Side-chain choices for a minibinder against a DUF4368 domain-containing protein

The surface covered on this target, a DUF4368 domain-containing protein from Eubacteriales, combines exposed strand edges with a largely hydrophobic patch running onto the neighbouring helices. The 64-residue minibinder pairs two of its strands with those edges and lays its first helix across the patch. All structures and outcomes here come from computational predictions of the interface, not from measurements.

Target sequence: MYDIVLKDIREWAAMALADEQAVLEKVMEQQQVNSTVDYGLVEGKKRTIGKRLEEIDKVISRLYEDYALGRLAGTSIDNLLPKYQREQEELGKQLSALQEQSAEHDATEQNAGKWINLIRQYSNLKELNSCIINELITKILVGDKRRVNGEKVQSIEIHYRFIGNLTDSGNGETIQ

Starting binder: SRLFTSKEIKEFFNFIREEYKKGELNNLQFSVKNGKEFELSKYTKEEEFDEFMRFIFGDDDDDD

A model of the two together, with the target as the first chain:
Amino acid sequence: MYDIVLKDIREWAAMALADEQAVLEKVMEQQQVNSTVDYGLVEGKKRTIGKRLEEIDKVISRLYEDYALGRLAGTSIDNLLPKYQREQEELGKQLSALQEQSAEHDATEQNAGKWINLIRQYSNLKELNSCIINELITKILVGDKRRVNGEKVQSIEIHYRFIGNLTDSGNGETIQ
Amino acid sequence: SRLFTSKEIKEFFNFIREEYKKGELNNLQFSVKNGKEFELSKYTKEEEFDEFMRFIFGDDDDDD
Repeated sequence: MYDIVLKDIREWAAMALADEQAVLEKVMEQQQVNSTVDYGLVEGKKRTIGKRLEEIDKVISRLYEDYALGRLAGTSIDNLLPKYQREQEELGKQLSALQEQSAEHDATEQNAGKWINLIRQYSNLKELNSCIINELITKILVGDKRRVNGEKVQSIEIHYRFIGNLTDSGNGETIQ
Repeated sequence: SRLFTSKEIKEFFNFIREEYKKGELNNLQFSVKNGKEFELSKYTKEEEFDEFMRFIFGDDDDDD
């Protein structure tokens, strides 16, 4: 376990020095729990909804102006306005949900960036000490004991500063 | 999460224990799957860490 933790820290540090953006994308992918959400599509949807809300605002403003100028009957505005107001309300709810999703993504990305900046200092780490553990690791979760091939085993989750649990990209160790 | 032998985990936690004895380890939390949480920075004595180790691993070794 000690050697595996030390190796993981060095590997993440080396990758962060070589290509910070690639590591960021990898960390973001893991933090989203293999997210099915394409944040490029989220930003596209936000833009589309924003444009439609602007169009609706213009239509509503024109309806009121035409009514005030005697160009539109009150019965016509009573029929049209509620439809636009319902669409505006629905789109507003959808936009708020997408904005919250984007804010959570941006906060996660900022924290991943902080972790990458921190970890890159340890590419030549030779040993663990309390200073490094205090700096990098916040929590260790220990699972229940079980037997695999007559050997007592337990699952371990290491939670890193800023990002929490980080699954290695295929470096998981299985005990026979 | 990863699977480790109880021996490997004990070796790492003994390393953590030695760092704790130096008085420099202060931010580490431990949790077990049954929902009990321990905060290492609140423990001031080796006996408290030993009780935590027995709680996590059980009594594998009789008193040695």

Each round makes substitutions in the current lead, meaning the best binder so far.

1. Ser31Asp changes a strand residue that rests against target Leu141 and forms backbone hydrogen bonds with Ile140 and Val142. Introducing it keeps predicted affinity about the same, so the starting design remains the current lead. Aspartate preserves those contacts, probably because backbone pairing depends little on this side chain.

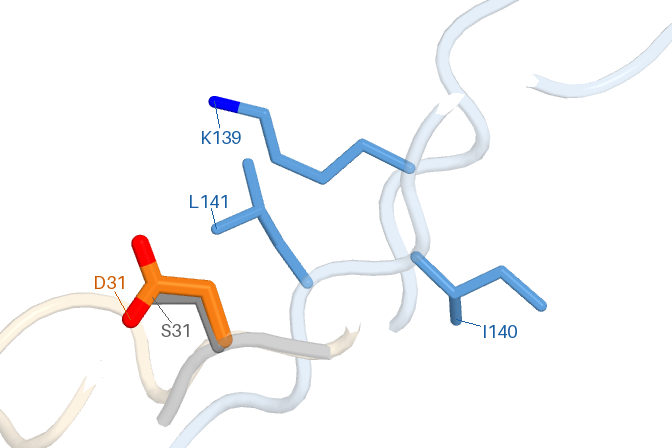
Ser31Asp beside target Lys139, Ile140 and Leu141, with the old side chain gray, the new one orange and target residues blue. Each close-up shows one of several predicted models, with close polar atoms joined by dashes; the discussion ignores those that don't recur across predictions.

2. Ser6Asp, Ile16Lys and Ser31Asn come together. Binder Ser6 hydrogen-bonds to target Lys152 and Gln154, Ile16 grazes target Ile133, and Ser31 pairs with the strand edge. According to the model, the set greatly decreases binding, and it is dropped. No reliable bound arrangement emerges, so contacts cannot explain the loss, though placing charges near hydrophobic surface may be costly.

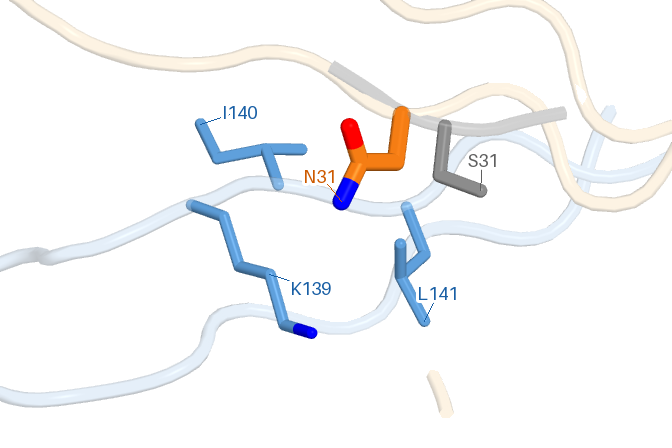
Ser31Asn with target Lys139, Ile140 and Leu141.

3. Next are Thr5Asn, Ile9Gln and Asp60Arg. Binder Thr5 touches target Glu151, Ile9 meets target Met1, Gln154 and Ile156, and Asp60 has no stable partner. Predicted binding afterwards looks unchanged, and the current lead stays. Binder Asn5 and Gln9 hydrogen-bond to target Glu151 and Gln154 respectively, but binder Ser6 loses its hydrogen bonds, possibly cancelling the benefit.

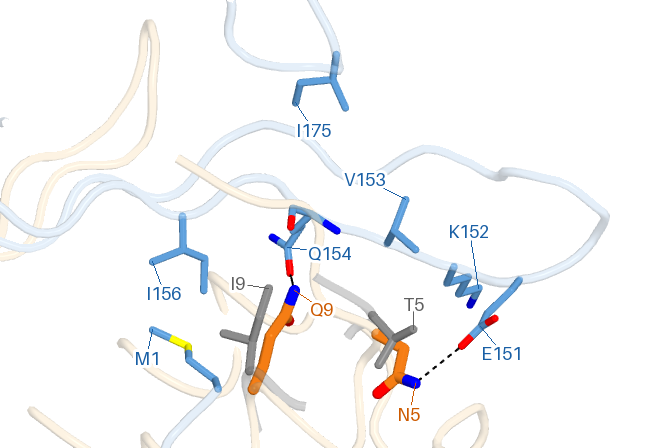
Ile9Gln and Thr5Asn among target Met1, Glu151, Gln154 and Ile156.

4. Gln29Leu alters a strand residue that lies against target Lys139 and pairs with the backbone of Thr138 and Ile140. It seems to help binding in the model and is carried forward. Leucine has the same partners, so the contacts offer no clear explanation; it may simply suit the hydrocarbon stem of the lysine better.

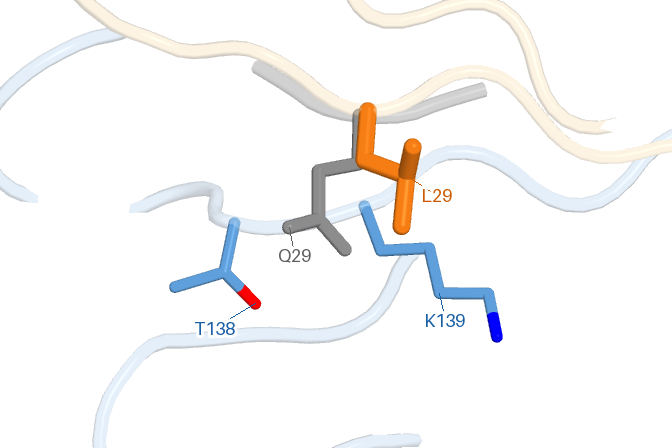
Gln29Leu next to target Thr138 and Lys139.

5. Phe4Trp, Phe13Tyr and Leu25His change three hydrophobic residues. Binder Phe4 contacts target Met1, Ile4 and Ile156, Phe13 covers target Ile140 and Val142, and Leu25 meets target Ser130 and Ile133. The variant's predicted affinity comes out behind the current lead's. Tryptophan reaches target Val5 and Ile158, but tyrosine and histidine largely disengage, suggesting that their added polarity fits poorly.

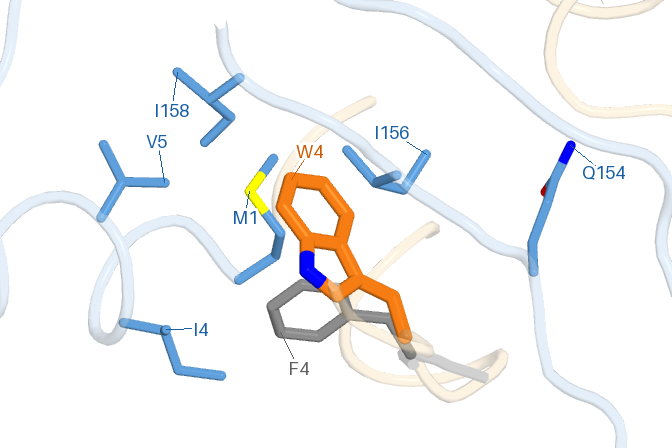
Phe4Trp among target Met1, Ile4, Val5, Ile156 and Ile158.

6. Ile16Trp enlarges a first-helix residue that only brushes target Ile133. Introduced into the current lead, it produces a loss in predicted binding and is discarded. Tryptophan packs against target Ile133 and Ile140, while binder Phe13 loses Ile140. The large ring may be displacing a useful neighbour.

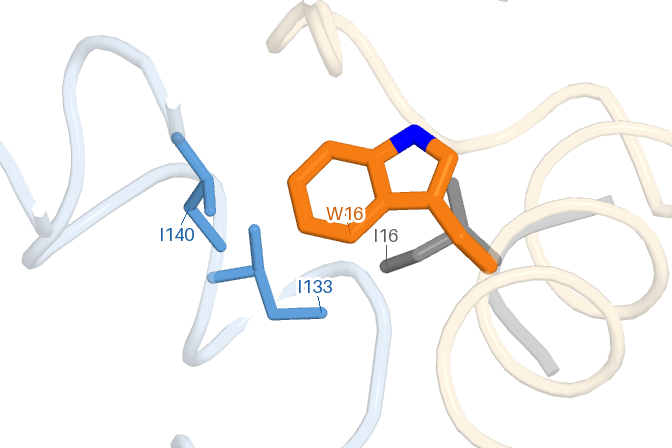
Ile16Trp with target Ile133 and Ile140.

7. Phe15Leu shrinks a helix residue touching target Tyr2, Leu128 and Ile133. The substitution keeps computed affinity about level and is not adopted. Leucine settles against target Met1 and Tyr2, so a smaller hydrophobic group apparently finds comparable packing.

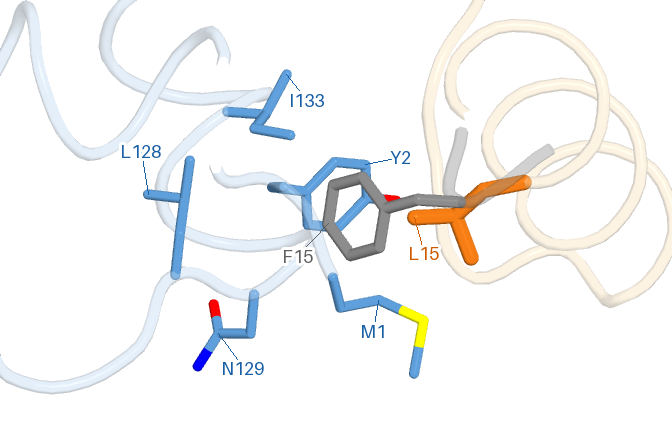
Phe15Leu near target Met1, Tyr2, Leu128 and Ile133.

8. Glu24Gly removes the side chain from a loop residue with a backbone hydrogen bond to target Asn134. According to the structural model, it increases binding, and it joins the current lead. Glycine keeps that bond and adds no contact, leaving the gain unexplained.

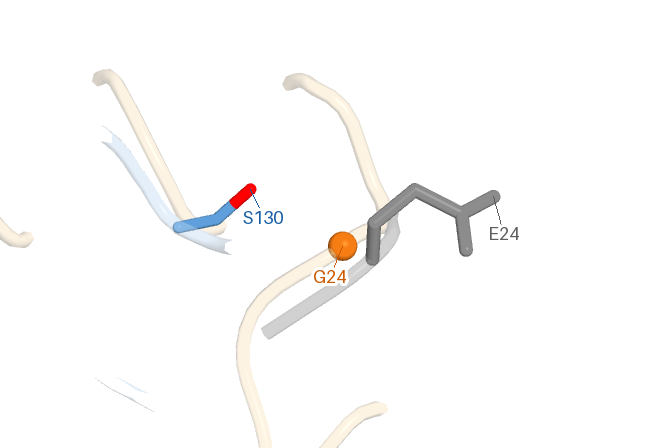
Glu24Gly beside target Ser130.

9. Ile56Leu reshapes a second-helix residue resting on target Val142. Predicted binding afterwards appears reduced, so isoleucine stays. Leucine leaves Val142 and only skims target Gln154, suggesting that branching matters here even when size and hydrophobicity are conserved.

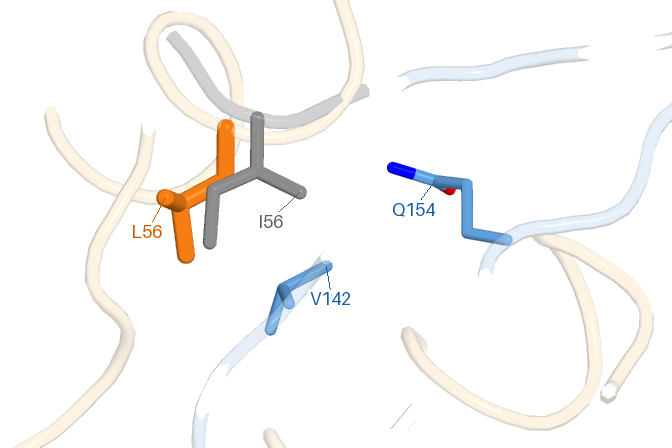
Ile56Leu with target Val142 and Gln154.

10. Leu25Ile, Phe30Leu and Ser31Glu are combined. Binder Leu25 touches target Ser130 and Ile133, Phe30 touches target Ile140, and Ser31 lies by target Leu141. The set seems not to matter for modelled binding and is left out. Both hydrophobic replacements keep their partners, and glutamate adds a salt bridge to target Lys139. Lost bonds to target Lys145 and Lys152 may offset it.

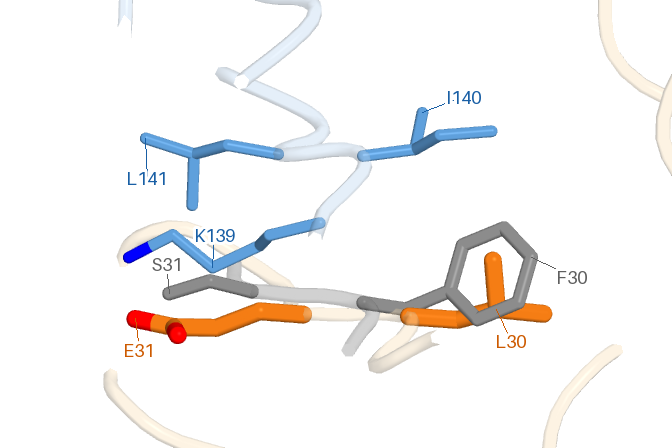
Ser31Glu and Phe30Leu along target Lys139, Ile140 and Leu141.

11. Glu8Thr changes a helix residue in marginal contact with target Met1. Its computed affinity falls behind that of the current lead. Threonine picks up target Ile4, but binder Phe13 and Phe15 lose target Ile140 and Ile133 respectively, perhaps because the helix sits differently.

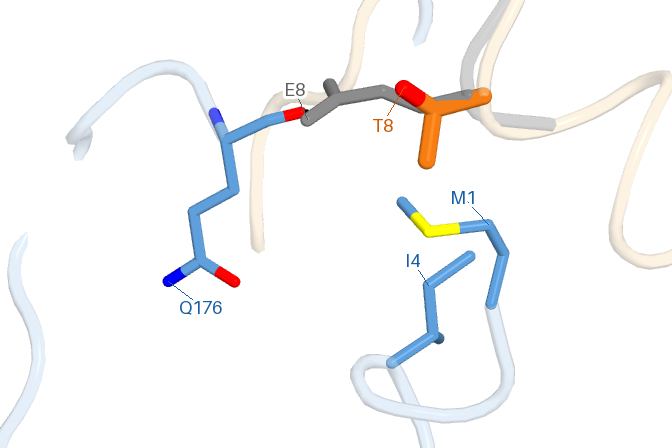
Glu8Thr near target Met1, Ile4 and Gln176.

12. Phe12Trp, Asn27Glu and Phe57Tyr follow. Binder Phe12 contacts target Met1 and Tyr2, Asn27 grazes target Thr138, and Phe57 meets target Gln154 and Lys145. Together they produce a loss in predicted binding and are dropped. Tryptophan adds target Val5, Leu128 and Ile140, yet binder Phe13 and Leu28 both lose Ile140. This resembles the possible crowding in round 6, although the other substitutions also shed contacts.

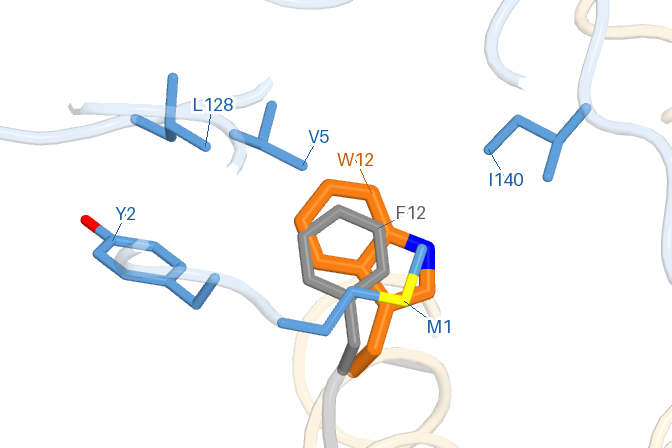
Phe12Trp among target Met1, Tyr2, Val5, Leu128 and Ile140.

13. Ile9Val, Leu25Ile and Asn27Ser are tried together. Binder Ile9 rests on target Gln154 and Ile156, Leu25 on target Ser130 and Ile133, and Asn27 lightly on target Thr138. Introducing them raises predicted affinity, and all three are carried forward. Valine keeps Ile156, isoleucine keeps both partners, and serine brushes target Asn134 and Ile137. Binder Phe12, Glu19 and Asn26 gain packing, which suggests better overall seating, but no single substitution can be credited.

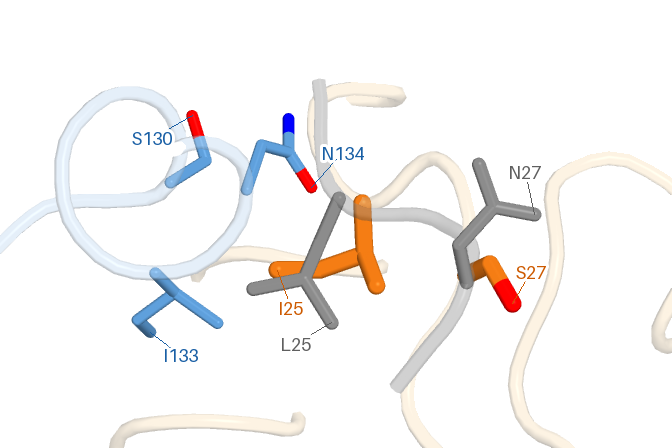
Leu25Ile and Asn27Ser beside target Ser130, Ile133 and Asn134.

14. This round makes Ile25Val, Phe57Asp and Asp62Asn. Binder Ile25 covers target Ser130 and Ile133, Phe57 has a backbone hydrogen bond to target Lys145, and Asp62 skims target Lys152. The model says binding decreases, so the current lead stands. Aspartate forms a salt bridge with Lys145, but valine loses both packing partners and may be too short.

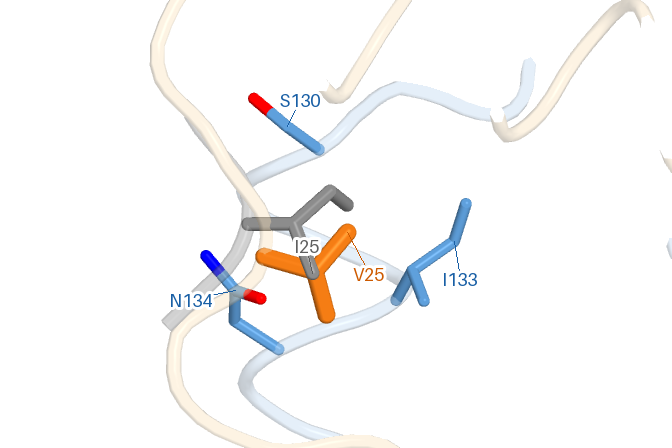
Ile25Val with target Ser130, Ile133 and Asn134.

15. Phe13Pro, Leu28Ala and Phe57Arg come next. Binder Phe13 lies on target Ile140 and Val142, Leu28 on target Ile137, Lys139 and Ile140, and Phe57 bonds to target Lys145. Predicted binding afterwards looks sharply reduced, and the set is rejected. There is no dependable complex to inspect. Proline plausibly disrupts the helix while alanine removes hydrophobic bulk, but the effects cannot be separated.

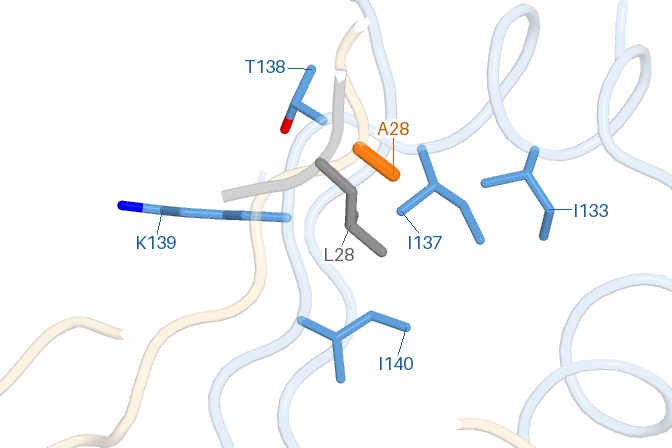
Leu28Ala near target Ile137, Lys139 and Ile140.

16. Gly24Glu restores the original residue where the loop backbone bonds to target Asn134. It seems to make no difference to predicted binding, so glycine stays. Glutamate adds a hydrogen bond to target Ser130, while binder Lys33 loses its backbone bond to target Val142. Read with round 8, this suggests that glycine's advantage depends on the surrounding sequence.

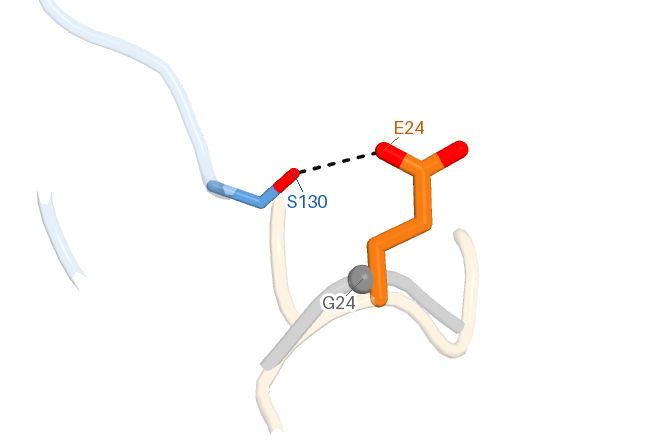
Gly24Glu beside target Ser130.

17. Leu3His, Phe4Asp and Phe15Gln make three sites polar. Binder Leu3 touches target Ser155, Phe4 meets target Met1, Ile4 and Ile156, and Phe15 meets target Tyr2, Leu128 and Ile133. The variant's modelled affinity trails the current lead's. Histidine hydrogen-bonds to target Gln176, aspartate retains only backbone pairing with target Gln154, and glutamine keeps only Tyr2. Lost hydrophobic packing is the likely cost.

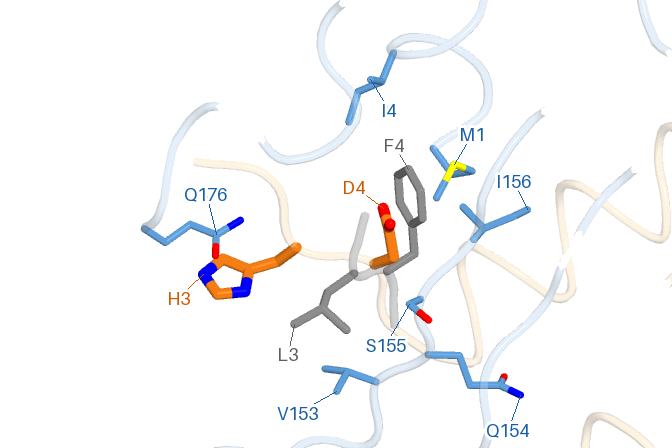
Phe4Asp and Leu3His among target Met1, Ile4, Ser155, Ile156 and Gln176.

18. Ser6Val, Gly24Glu and Asn34Asp are combined. Binder Ser6 hydrogen-bonds to target Lys152 and Gln154, Gly24 bonds to target Asn134, and Asn34 grazes target Asp144. They produce no net change in predicted binding and are not kept. Valine retains the backbone bond to Lys152 and packs against target Lys145 and Lys152 through Gln154, perhaps making up for the missing hydroxyl. Glutamate again reaches target Ser130, and aspartate finds no lasting partner.

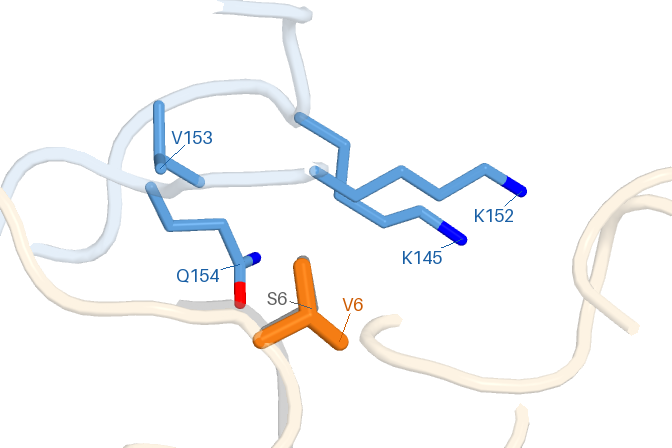
Ser6Val with target Lys145, Lys152, Val153 and Gln154.

19. Phe12Met replaces a ring on the first helix that contacts target Met1, Tyr2 and Val5. Introducing it greatly lowers predicted affinity, so phenylalanine stays. Methionine keeps Val5 but trades Met1 and Tyr2 for target Ile4 and Ile140, and binder Phe4, Phe13 and Phe15 all lose some packing. The ring probably organizes this aromatic cluster.

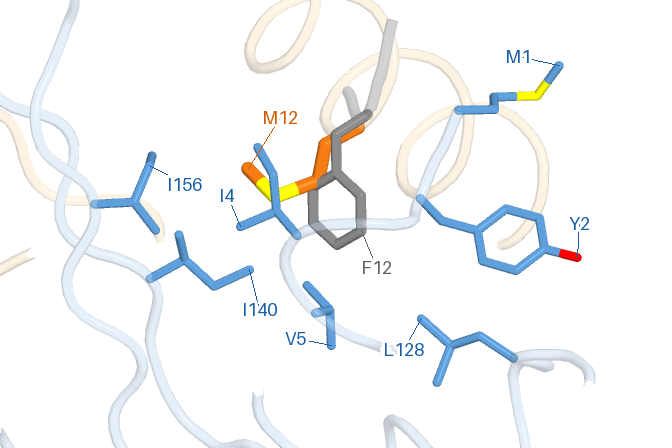
Phe12Met among target Met1, Tyr2, Ile4, Val5 and Ile140.

The best design overall is the one from round 13, carrying Ile9Val, Glu24Gly, Leu25Ile, Asn27Ser and Gln29Leu. It is predicted to bind far better than the start, with a confidently modelled interface.

Final binder: SRLFTSKEVKEFFNFIREEYKKGGINSLLFSVKNGKEFELSKYTKEEEFDEFMRFIFGDDDDDD

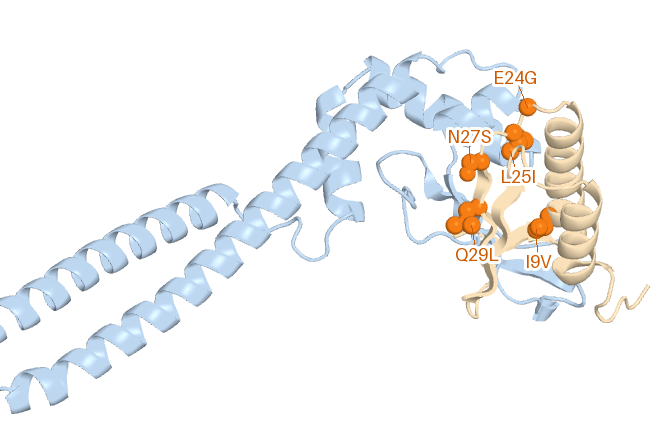
The final complex, with the target pale blue, the binder pale orange and side chains that differ from the start as orange spheres.

For this target, the predictions favor backbone pairing on both sides of a closely fitted hydrophobic patch. Binder Arg2, Phe4 and Ser6 pair with target Ile156, Gln154 and Lys152, while binder Leu29, Ser31 and Lys33 pair with target Thr138, Ile140 and Val142. On the patch, the case for phenylalanine is clearest at binder position 12. Support for Phe4, Phe13 and Leu28 comes from their contacts and from combined substitutions. The model also prefers leucine at 29 and isoleucine at 56, and accepts phenylalanine or leucine at 15, leucine or isoleucine at 25, and valine at 9. Position 31 tolerates acidic side chains, and glycine at 24 helps only in some contexts.

The predictions argue against tryptophan crowding the patch, threonine at binder position 8, and combinations that shorten the hydrophobic anchors, make them polar or put proline in the first helix. New hydrogen bonds and salt bridges around the rim bring no evident gain, so it is worth judging each added contact by what its neighbours lose.